A surface that mixes small hydrophobic side chains with charges of both signs asks two things of a binder: to cover the nonpolar patches, and to give the charged groups either a partner or access to water. This site on the anti-sigma factor antagonist from Frankia is such a surface, spread over helices, strands and loops. The binder is an antibody Fv. All structures and effects on binding described here are computed predictions, not measurements.

Target sequence: MEPSVRVEVIGREAIVVHPVGDIDYSSLDPLREALLDARVAGVRDIVVDLAQVSFLDSQGLAVILFAHQRQRSAGGRLALRNLNEDAYRLLHVTNLTSVIEVDHGSAAAASGLATRRGA

Starting design: VH: QVQLQQSGAELVRPGTSVKVSCKASGYDFTEDIIQWIKQRPGQGLEWIGVIYPHDGDTDYNANFKGKATLTADKSSSIVYMQLSSLTSDDSAVYFCARGPPPIGLYLEYWGQGTTLTVSS VL: DVVMTQTPLSLPVSLGDQASISCSSSQSFDYDDGFYYLHWYLQKPGQSPKLLIYKASKRASGVPDRFSGSGSGTYFTLKISRVEAEDLGVYFCSQGWENTITFGGGTKLEIK

Backbone model:
């Protein structure tokens, strides 16, 4: 899948960023630029929607974390949405599950956590 | 084929109001924002404000609050700028413009301009 | 308030000359990683402005490679390696910041 980023404007102070495909060293620049453009424009609230992301590595997570910190320093916020199981595990092993807000309805958490608790 | 087509020149009297239009085509009108720019004869460019056609929200340069009002008609893909209480200082060419989503930090597409002359 | 100052106000040239136009900002907008949101436009007589350079150094679509932008911090330069007749007009710099746009006063590039 070719890497790309789609931006959805929901208001003067809020956007949803939709990266598509693999987010790794060779393909993370569109995501980095979209997040930086939003901060420069004074967008306060950013949601990064990972529903169409097939792969996210530590380099991609570092870009998201840097953008999260930059937004918080400016009085705004950045949240993740629709994490798959691998993305959620990456957040866990990097100790970022309590740092970056995860929006309700994550794909990795859809019904699976509730049904697997008896395991 | 992004195009911004503006309404024609206006000759108006001081103290009146005028409404200038900007019709967008060649893209999804609700995906981007529209900026308005003023240029007085022989002078530079001055940012007026921005409208978000998706929800009609706006933001204005402080110098144009109370002077300019931006609105959008999603069904026709037209943005309007109304200028009120006109004086000779309002005589200028007015442009609508847009940049790439989400934000329009740089203006890639410009309308042809609308010349406004305020004459007593 | 961000103030953008362009120099010179008028730049007389001969066709084929190299030209250089400067833009300074009263405030630096550093966002880390070296990107600067400084843009250049050309307005020919009777026309709308046209984007030439965005983010200090990136050429817009269809802009010839004789145009180049550079700079950092508060000082930026647009260069034209060989001026052609179609390059004559008024050049504006601009900076976007927190949903506002500020323009420089313009530099008129004209024939000697």
């Amino acid at each position: 899948m070719e890497p790309s980023v789609r931006v959805e404007v929901i208001g003067r102070e809020a956007i949803v960023v939709h990266p598509v495909g693999d987010i790794d060293y060779s393909s993370l620049d569109p995501l980095r630029e979209a997040l930086l453009d939003a901060r420069v424009a004074g967008v306060r609230d950013i949601v990064v929607d990972l529903a169409q992301v097939s792969f996210l590595d530590s380099q991609g997570l570092a870009v998201i974390l840097f953008a999260h910190q930059r937004q918080r320093s400016a009085g705004g916020r950045l949240a993740l949405r629709n994490l798959n199981e691998d993305a959620y595990r990456l957040l866990h092993v990097t100790n970022l599950t309590s740092v970056i807000e995860v929006d309700h309805g994550s794909a990795a958490a859809a019904s699976g956590l509730a049904t697997r608790r008896g395991a | 084929q992004v195009q911004l087509q503006q309404s024609g020149a206006e000759l108006v009297r001081p103290g009146t109001s005028v409404k200038v239009s900007c019709k967008a085509s060649g893209y999804d009108f609700t995906e981007d924002i529209i900026q308005w720019i003023k240029q007085r004869p022989g002078q530079g460019l001055e940012w007026i404000g921005v409208i978000y056609p998706h929800d009609g929200d706006t933001d204005y340069n402080a110098n144009f609050k109370g002077k300019a009002t931006l609105t959008a008609d999603k069904s026709s893909s037209i943005v309007y700028m109304q200028l009120s209480s006109l004086t000779s200082d309002d005589s200028a060419v007015y442009f609508c413009a847009r940049g790439p989503p989400p934000i329009g930090l740089y203006l890639e597409y410009w309308g042809q301009g609308t010349t406004l002359t305020v004459s007593s | 308030d961000v103030v953008m100052t362009q120099t010179p106000l008028s730049l007389p040239v001969s066709l084929g000359d190299q030209a250089s136009i400067s833009c300074s900002s009263s405030q630096s907008f550093d966002y880390d990683d070296g990107f600067y949101y400084l843009h250049w436009y050309l307005q020919k007589p009777g026309q709308s402005p046209k984007l030439l350079i965005y983010k200090a150094s990136k050429r817009a679509s269809g802009v010839p490679d004789r145009f180049s932008g550079s700079g950092s911090g508060t000082y930026f330069t647009l260069k034209i390696s060989r001026v052609e007749a179609e390059d004559l007009g008024v050049y504006f710099c601009s900076q976007g910041w927190e949903n506002t746009i500020t323009f420089g006063g313009g530099t008129k590039l004209e024939i000697k």

Numbering runs sequentially along each chain and follows no antibody scheme. Binder residues are marked VH or VL, and unmarked residues belong to the target.

At the start, VL lies along the target helix that carries Glu33, Leu36, Asp37, Arg39 and Val40. VH reaches Ala41 on that helix, as well as the strand and loop from Val7 to Arg12. Each candidate is made from, and compared with, the best design so far, called the parent.

## Candidate 1: VH 103

VH Ile103→Leu, in CDR-H3, is predicted to be advantageous. Isoleucine touches only Ala41, whereas leucine also reaches Asp37 and Ala38. Moving the branch one carbon away from the backbone probably lets a side chain of the same size fit the helix more closely.

Elsewhere, VL Asp32 comes to rest against Arg32, VL Phe35 meets Glu33, and VL Tyr37 adds a hydrogen bond to the backbone of Asp37, while VH Tyr52 leaves Val9. This candidate becomes the parent.

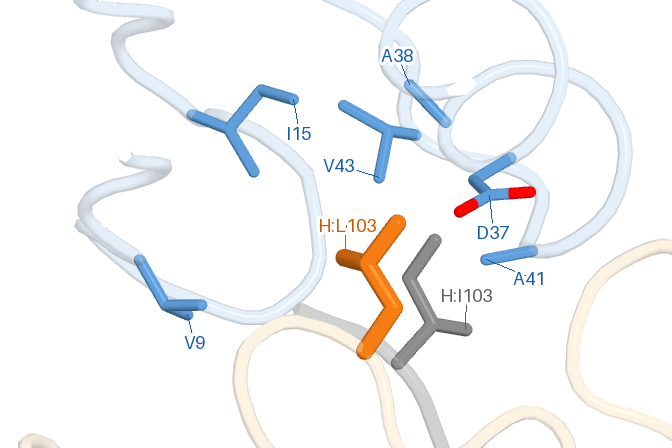
VH Ile103→Leu, with the old side chain in gray, the new one in orange, and target residues including Asp37, Ala38 and Ala41 in blue. Only one of the repeated predictions is pictured each time, with dashes for its possible hydrogen bonds; the discussion ignores those that don't recur across predictions.

## Candidate 2: VL 98

With VL Glu98→Gly, in CDR-L3, predicted binding is weaker. The glutamate forms a salt bridge with Arg39, shares a backbone hydrogen bond with Val40 and lies against Gly42. Glycine only grazes Val40 and Ala41, and the contacts of VL Trp97 with Arg39 and VL Asp32 with Arg32 also go. The missing charge pair is a likely cost, perhaps compounded by a looser loop. The change is dropped.

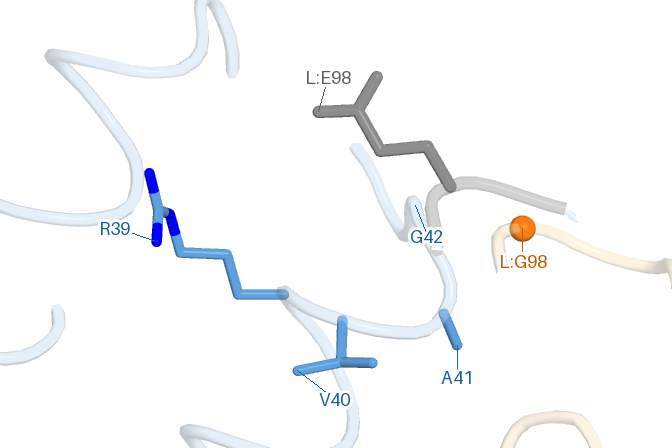
VL Glu98→Gly beside target Arg39, Val40, Ala41 and Gly42.

## Candidate 3: VH 102 and VL 37

Together, VH Pro102→Gly in CDR-H3 and VL Tyr37→Asp in CDR-L1 are predicted to be severely damaging. In the parent, the proline sits on Val7, and the tyrosine covers Leu36, Asp37 and Val40 while hydrogen bonding to Asp37.

The candidate cannot be placed reliably on the target, so its contacts are unknown. Aspartate would put a negative charge near Asp37, and glycine would remove a rigid nonpolar ring, but their effects cannot be separated. The parent stays.

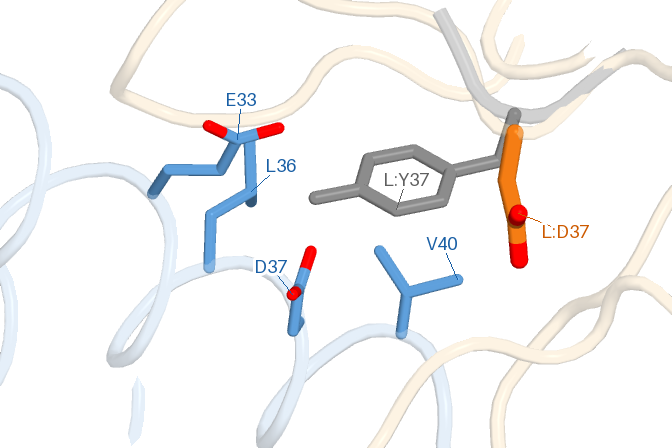
VL Tyr37→Asp, laid onto the parent's pose, with target Glu33, Leu36, Asp37 and Val40.

## Candidate 4: VL 35

VL Phe35→His, in CDR-L1, weakens predicted binding. Phenylalanine spans Arg32, Glu33 and Leu36, but histidine keeps only Leu36. VH His54 gains a contact with Ile10, while VL Asp32 parts from Arg32 and VL Trp97 from Arg39. The smaller, more polar ring seems less suited to covering leucine and the aliphatic stems of its charged neighbours. Phenylalanine is retained.

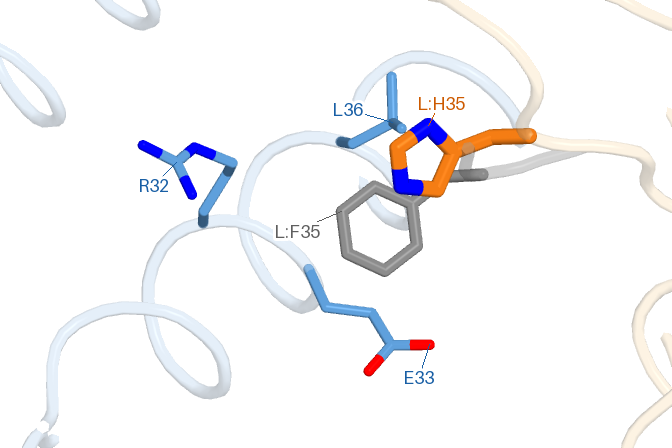
VL Phe35→His next to target Arg32, Glu33 and Leu36.

## Candidate 5: VL 37

Predicted binding is weaker with VL Tyr37→Phe. The ring still lies on Leu36 and Val40, but without the hydroxyl it makes no hydrogen bond to either the side chain or the backbone of Asp37. VL Asp32 also loses Arg32. Since only the hydroxyl is removed, this is good evidence that its polar bonds contribute beyond what the ring supplies. Tyrosine stays.

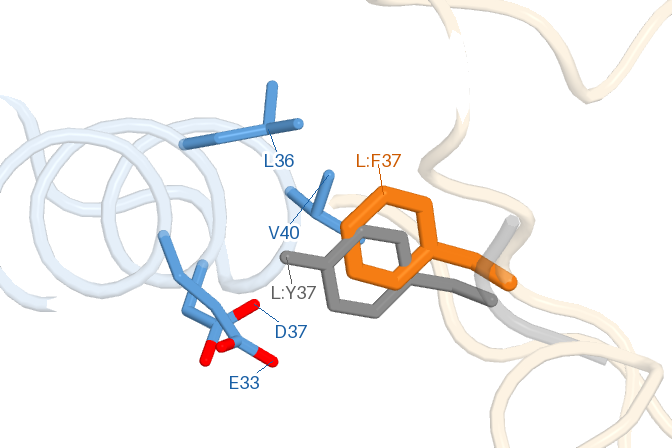
VL Tyr37→Phe among target Glu33, Leu36, Asp37 and Val40.

## Candidate 6: VH 52, VL 31 and VL 35

Combining VH Tyr52→Asp in CDR-H2 with VL Tyr31→Phe and VL Phe35→Pro in CDR-L1 makes predicted binding far weaker. In the parent, VH Tyr52 leans on Arg12, VL Tyr31 on Val40, and VL Phe35 on Arg32, Glu33 and Leu36.

No trustworthy arrangement of the new complex emerges. Losing aromatic rings on both chains could be responsible, as could proline distorting CDR-L1, but no single change can be blamed. None is kept.

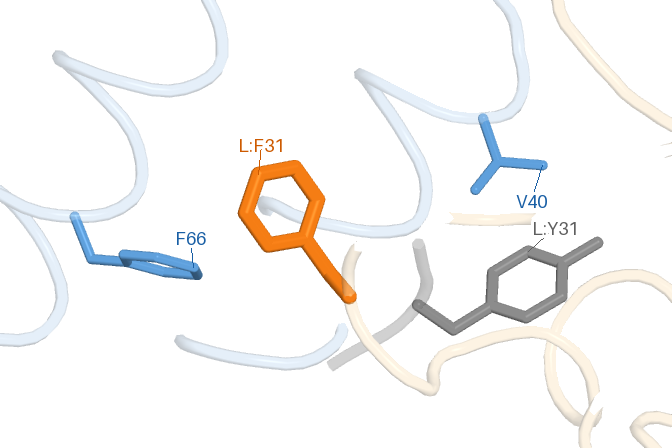
VL Tyr31→Phe, superimposed on the parent's pose, with target Val40 and Phe66.

## Candidate 7: VH 105 and VL 35

VH Leu105→Ile, in CDR-H3, paired with VL Phe35→Ser is predicted to be damaging. Isoleucine keeps the leucine's contacts with Asp37 and Ala41 but misses Val40. Serine merely brushes Leu36, giving up the stretch of helix that phenylalanine covers, and VL Asp32 slips off Arg32. Both changes reduce nonpolar contact, so either may contribute, and both are discarded.

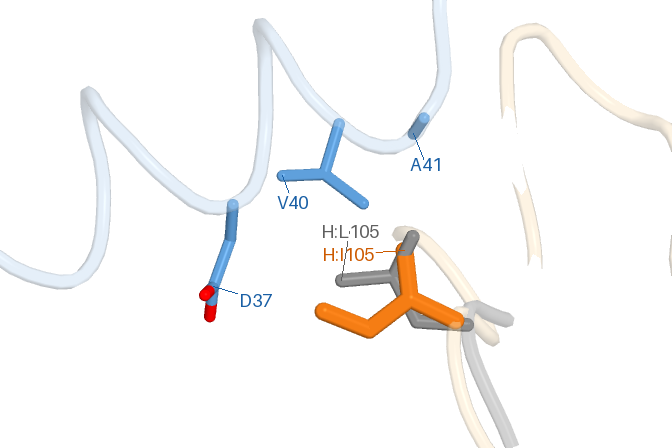
VH Leu105→Ile with target Asp37, Val40 and Ala41.

## Candidate 8: VH 54 and VH 103

This candidate carries VH His54→Trp, in CDR-H2, and the reversion VH Leu103→Ile, and its predicted binding is weaker. Histidine only skims Val9 and Ile10, and the larger tryptophan finds no lasting contact. Isoleucine retreats to Ala41 alone. In addition, VH Pro102 loses Val7, VH Leu105 loses Asp37, and VL Asp32 loses Arg32.

The result agrees with the preference for leucine in candidate 1, though the tryptophan's share is unknown. The parent is unchanged.

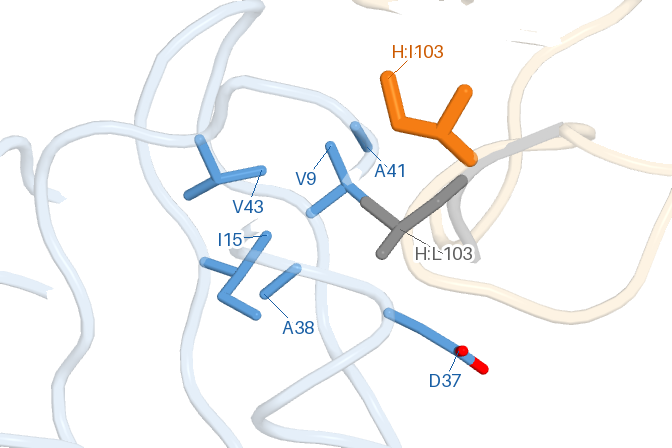
VH Leu103→Ile near target residues including Asp37, Ala38, Ala41 and Val43.

## Candidate 9: VL 98

VL Glu98→Leu gives weaker predicted binding. Leucine preserves the backbone hydrogen bond with Val40, but it cannot form the salt bridge with Arg39 and no longer touches Gly42. VL Asp32 again leaves Arg32. Taken with the glycine in candidate 2, this suggests that bulk and the backbone bond cannot stand in for the negative charge. Glutamate remains.

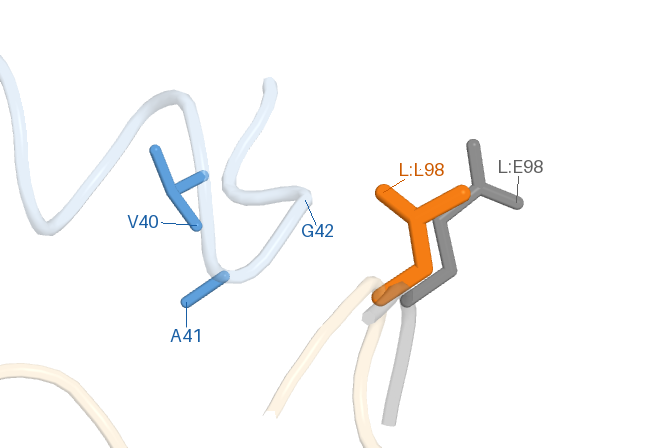
VL Glu98→Leu, with the parent laid onto the new pose, beside target Val40, Ala41 and Gly42.

## Candidate 10: VH 105 and VL 32

When VH Leu105→Val is joined by VL Asp32→Glu, in CDR-L1, predicted binding is weaker. The longer acid trades the contact with Arg32 for Leu36, Phe66 and a salt bridge with Arg70. Valine holds Asp37 and Ala41 but falls short of Val40. VH Leu103 also loses Ala41, and VL Tyr37 loses its bond to the Asp37 backbone.

These central losses may outweigh the new salt bridge, although neither change is tested alone. The pair is not carried forward.

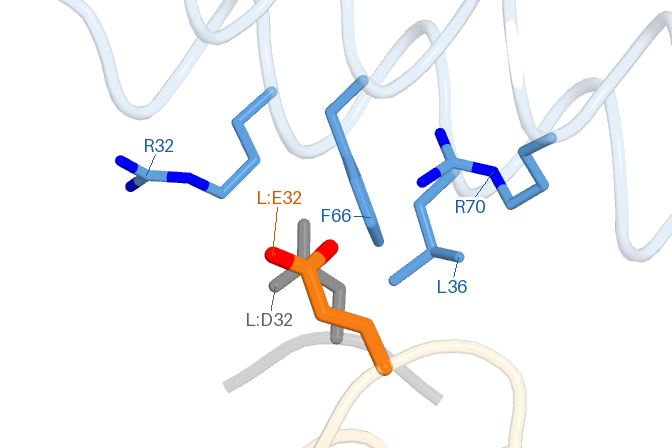
VL Asp32→Glu with target Arg32, Leu36, Phe66 and Arg70.

## Candidate 11: VH 52 and VH 105

The pair VH Tyr52→Val and VH Leu105→Phe is predicted to be damaging. Valine still touches Arg12, as tyrosine does. Phenylalanine keeps Val40 and Ala41 but gives up Asp37, and VL Asp32 separates from Arg32. Like isoleucine and valine at VH 105, it covers only part of leucine's footprint, which hints that shape matters here. The smaller side chain at VH 52 may also cost something. The parent stands.

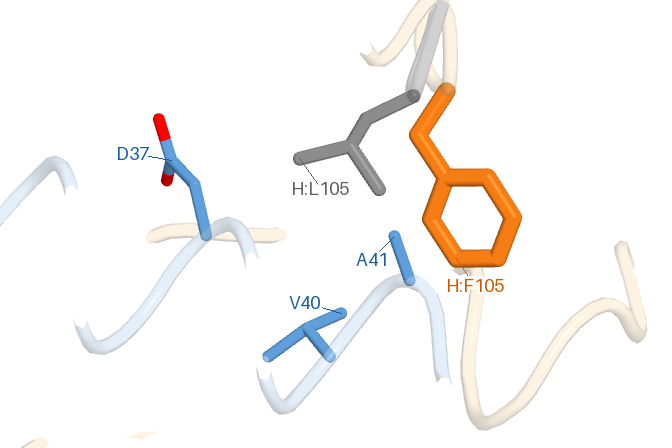
VH Leu105→Phe beside target Asp37, Val40 and Ala41.

## Candidate 12: VL 33 and VL 37

VL Asp33→Glu and VL Tyr37→His, both in CDR-L1, together weaken predicted binding. Neither acid at VL 33 engages the target steadily. Histidine retains only Val40, losing Leu36 and the hydrogen bonds to Asp37, and the contact of VL Asp32 with Arg32 disappears. In view of candidate 5, the likelier cause is the histidine, which is too short to put a polar group where the hydroxyl sits. Both changes are dropped.

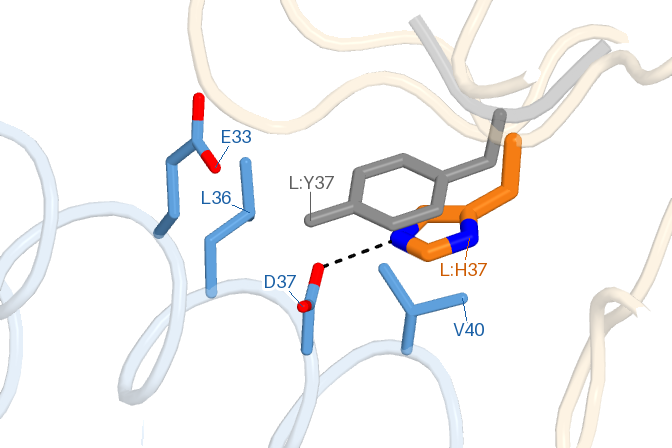
VL Tyr37→His near target Glu33, Leu36, Asp37 and Val40.

## Candidate 13: VL 35 and VL 58

Predicted binding is weaker for VL Phe35→Trp combined with VL Lys58→Tyr, in CDR-L2. Despite its size, tryptophan covers Glu33 and Leu36 without meeting Arg32, which VL Asp32 also loses. Tyrosine forfeits the lysine's salt bridge with Glu33 and makes no stable contact in return. The lost charge pair, the fit of the bigger ring, or both could explain the result. Neither change is adopted.

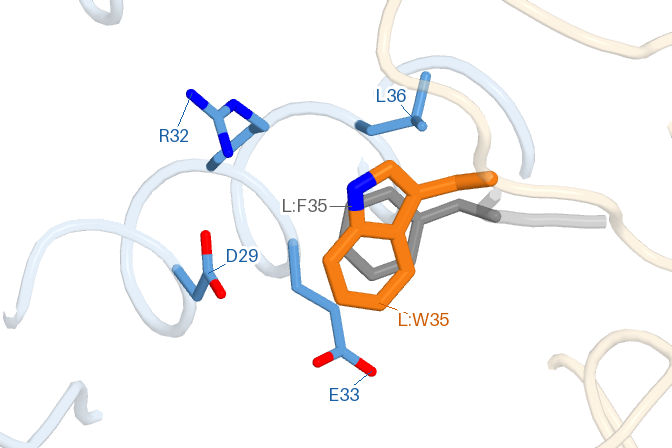
VL Phe35→Trp with target Asp29, Arg32, Glu33 and Leu36.

## Candidate 14: VH 33, VL 32 and VL 99

With VH Ile33→Phe in CDR-H1, VL Asp32→Glu in CDR-L1 and VL Asn99→Gly in CDR-L3, predicted binding is stronger. Phenylalanine reaches Arg12, where isoleucine has no consistent contact. Glutamate stays against Arg32, extends to Leu36 and Phe66, and forms salt bridges with both Arg32 and Arg70. Glycine replaces the asparagine's faint contacts with Arg12 and Ala41 by a backbone hydrogen bond with Val40, perhaps because it allows more backbone conformations.

VH Tyr52 regains Val9 and VL Phe35 meets Asp29. Against this, VL Glu98 leaves Gly42, and VH Asp57 comes close to the like charge of Glu13. Each change adds something, so the credit cannot be divided, and the same glutamate brings no net gain in candidate 10. This candidate becomes the parent.

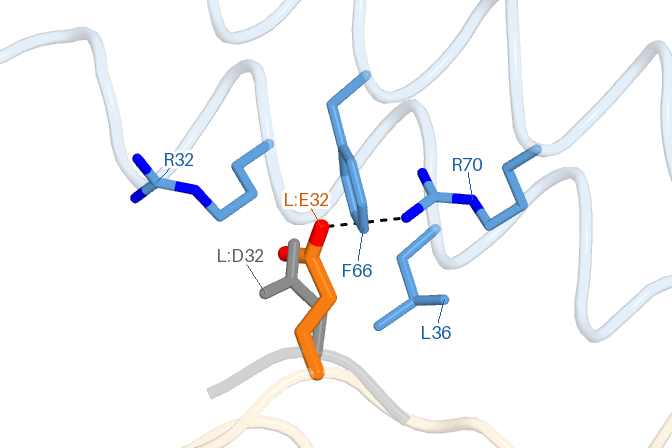
VL Asp32→Glu among target Arg32, Leu36, Phe66 and Arg70.

## Candidate 15: VH 104 and VL 96

VH Gly104→Pro in CDR-H3, along with VL Gly96→Val in CDR-L3, is predicted to be advantageous. Valine turns a glancing contact with Val40 into close packing. Proline lightly touches Ala41, where glycine has no persistent contact, and may stiffen its loop.

VL Gly99 adds a backbone hydrogen bond with Ala41, and VH Val50 meets Arg12. VH Asp57 exchanges its salt bridge with Arg12 for a hydrogen bond to that residue's backbone and is no longer close to Glu13. Better burial of Val40, a firmer loop and less repulsion are all plausible contributors, and neither change is isolated. Both are kept.

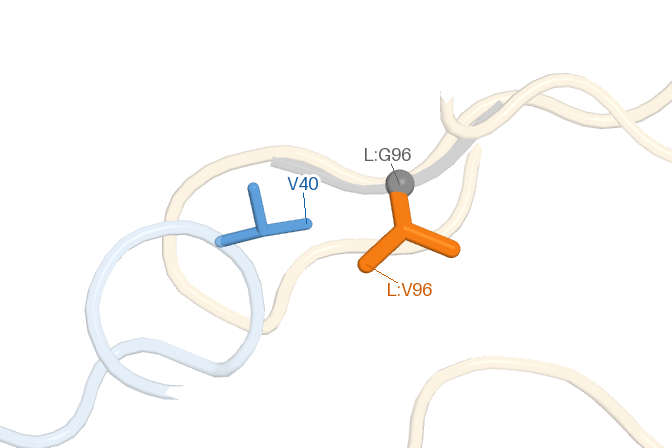
VL Gly96→Val beside target Val40.

## The resulting design

Candidate 15 is the best design overall, with far stronger predicted binding than the start and a confidently modelled interface. It carries VH Ile33→Phe, VH Ile103→Leu, VH Gly104→Pro, VL Asp32→Glu, VL Gly96→Val and VL Asn99→Gly.

Final sequence: VH: QVQLQQSGAELVRPGTSVKVSCKASGYDFTEDFIQWIKQRPGQGLEWIGVIYPHDGDTDYNANFKGKATLTADKSSSIVYMQLSSLTSDDSAVYFCARGPPPLPLYLEYWGQGTTLTVSS VL: DVVMTQTPLSLPVSLGDQASISCSSSQSFDYEDGFYYLHWYLQKPGQSPKLLIYKASKRASGVPDRFSGSGSGTYFTLKISRVEAEDLGVYFCSQVWEGTITFGGGTKLEIK

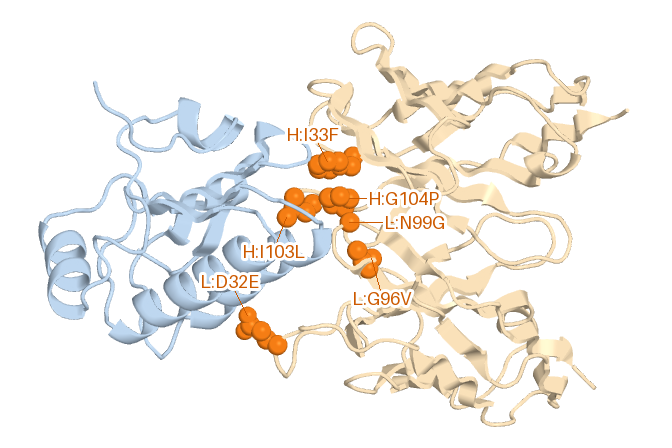
The whole final complex, with the target in pale blue, the binder in pale orange, and side chains that differ from the start as orange spheres.

## What this target wants

The predictions favor a close nonpolar cover over the helix from Arg32 to Ala41. Single changes support leucine over isoleucine at VH 103, phenylalanine over histidine at VL 35, and tyrosine at VL 37, whose hydroxyl bonds to Asp37. Combined changes suggest leucine at VH 105 and valine at VL 96 around Val40, with proline at VH 104 and a glycine at VL 99 that bonds to the target backbone.

Around this core, the predictions favor complementary charges. The clearest case is VL Glu98 opposite Arg39. The final model also pairs VL Lys55 with Glu33 and Asp37, VL Lys58 with Glu33, and VL Glu32 with Arg32 and Arg70. On the strand side, VH Asp59 pairs with Arg12, the rings of VH Phe33 and VH Tyr52 cover the region from Val9 to Arg12, and VH Pro102 rests on Val7.

They disfavor removing the hydroxyl at VL 37 or the charge at VL 98, and shrinking the side chain at VL 35. Hydrophobic residues in CDR-H3 should not be assumed interchangeable. The largest predicted losses come from combinations that replace a helix-facing aromatic residue of CDR-L1 with aspartate or proline.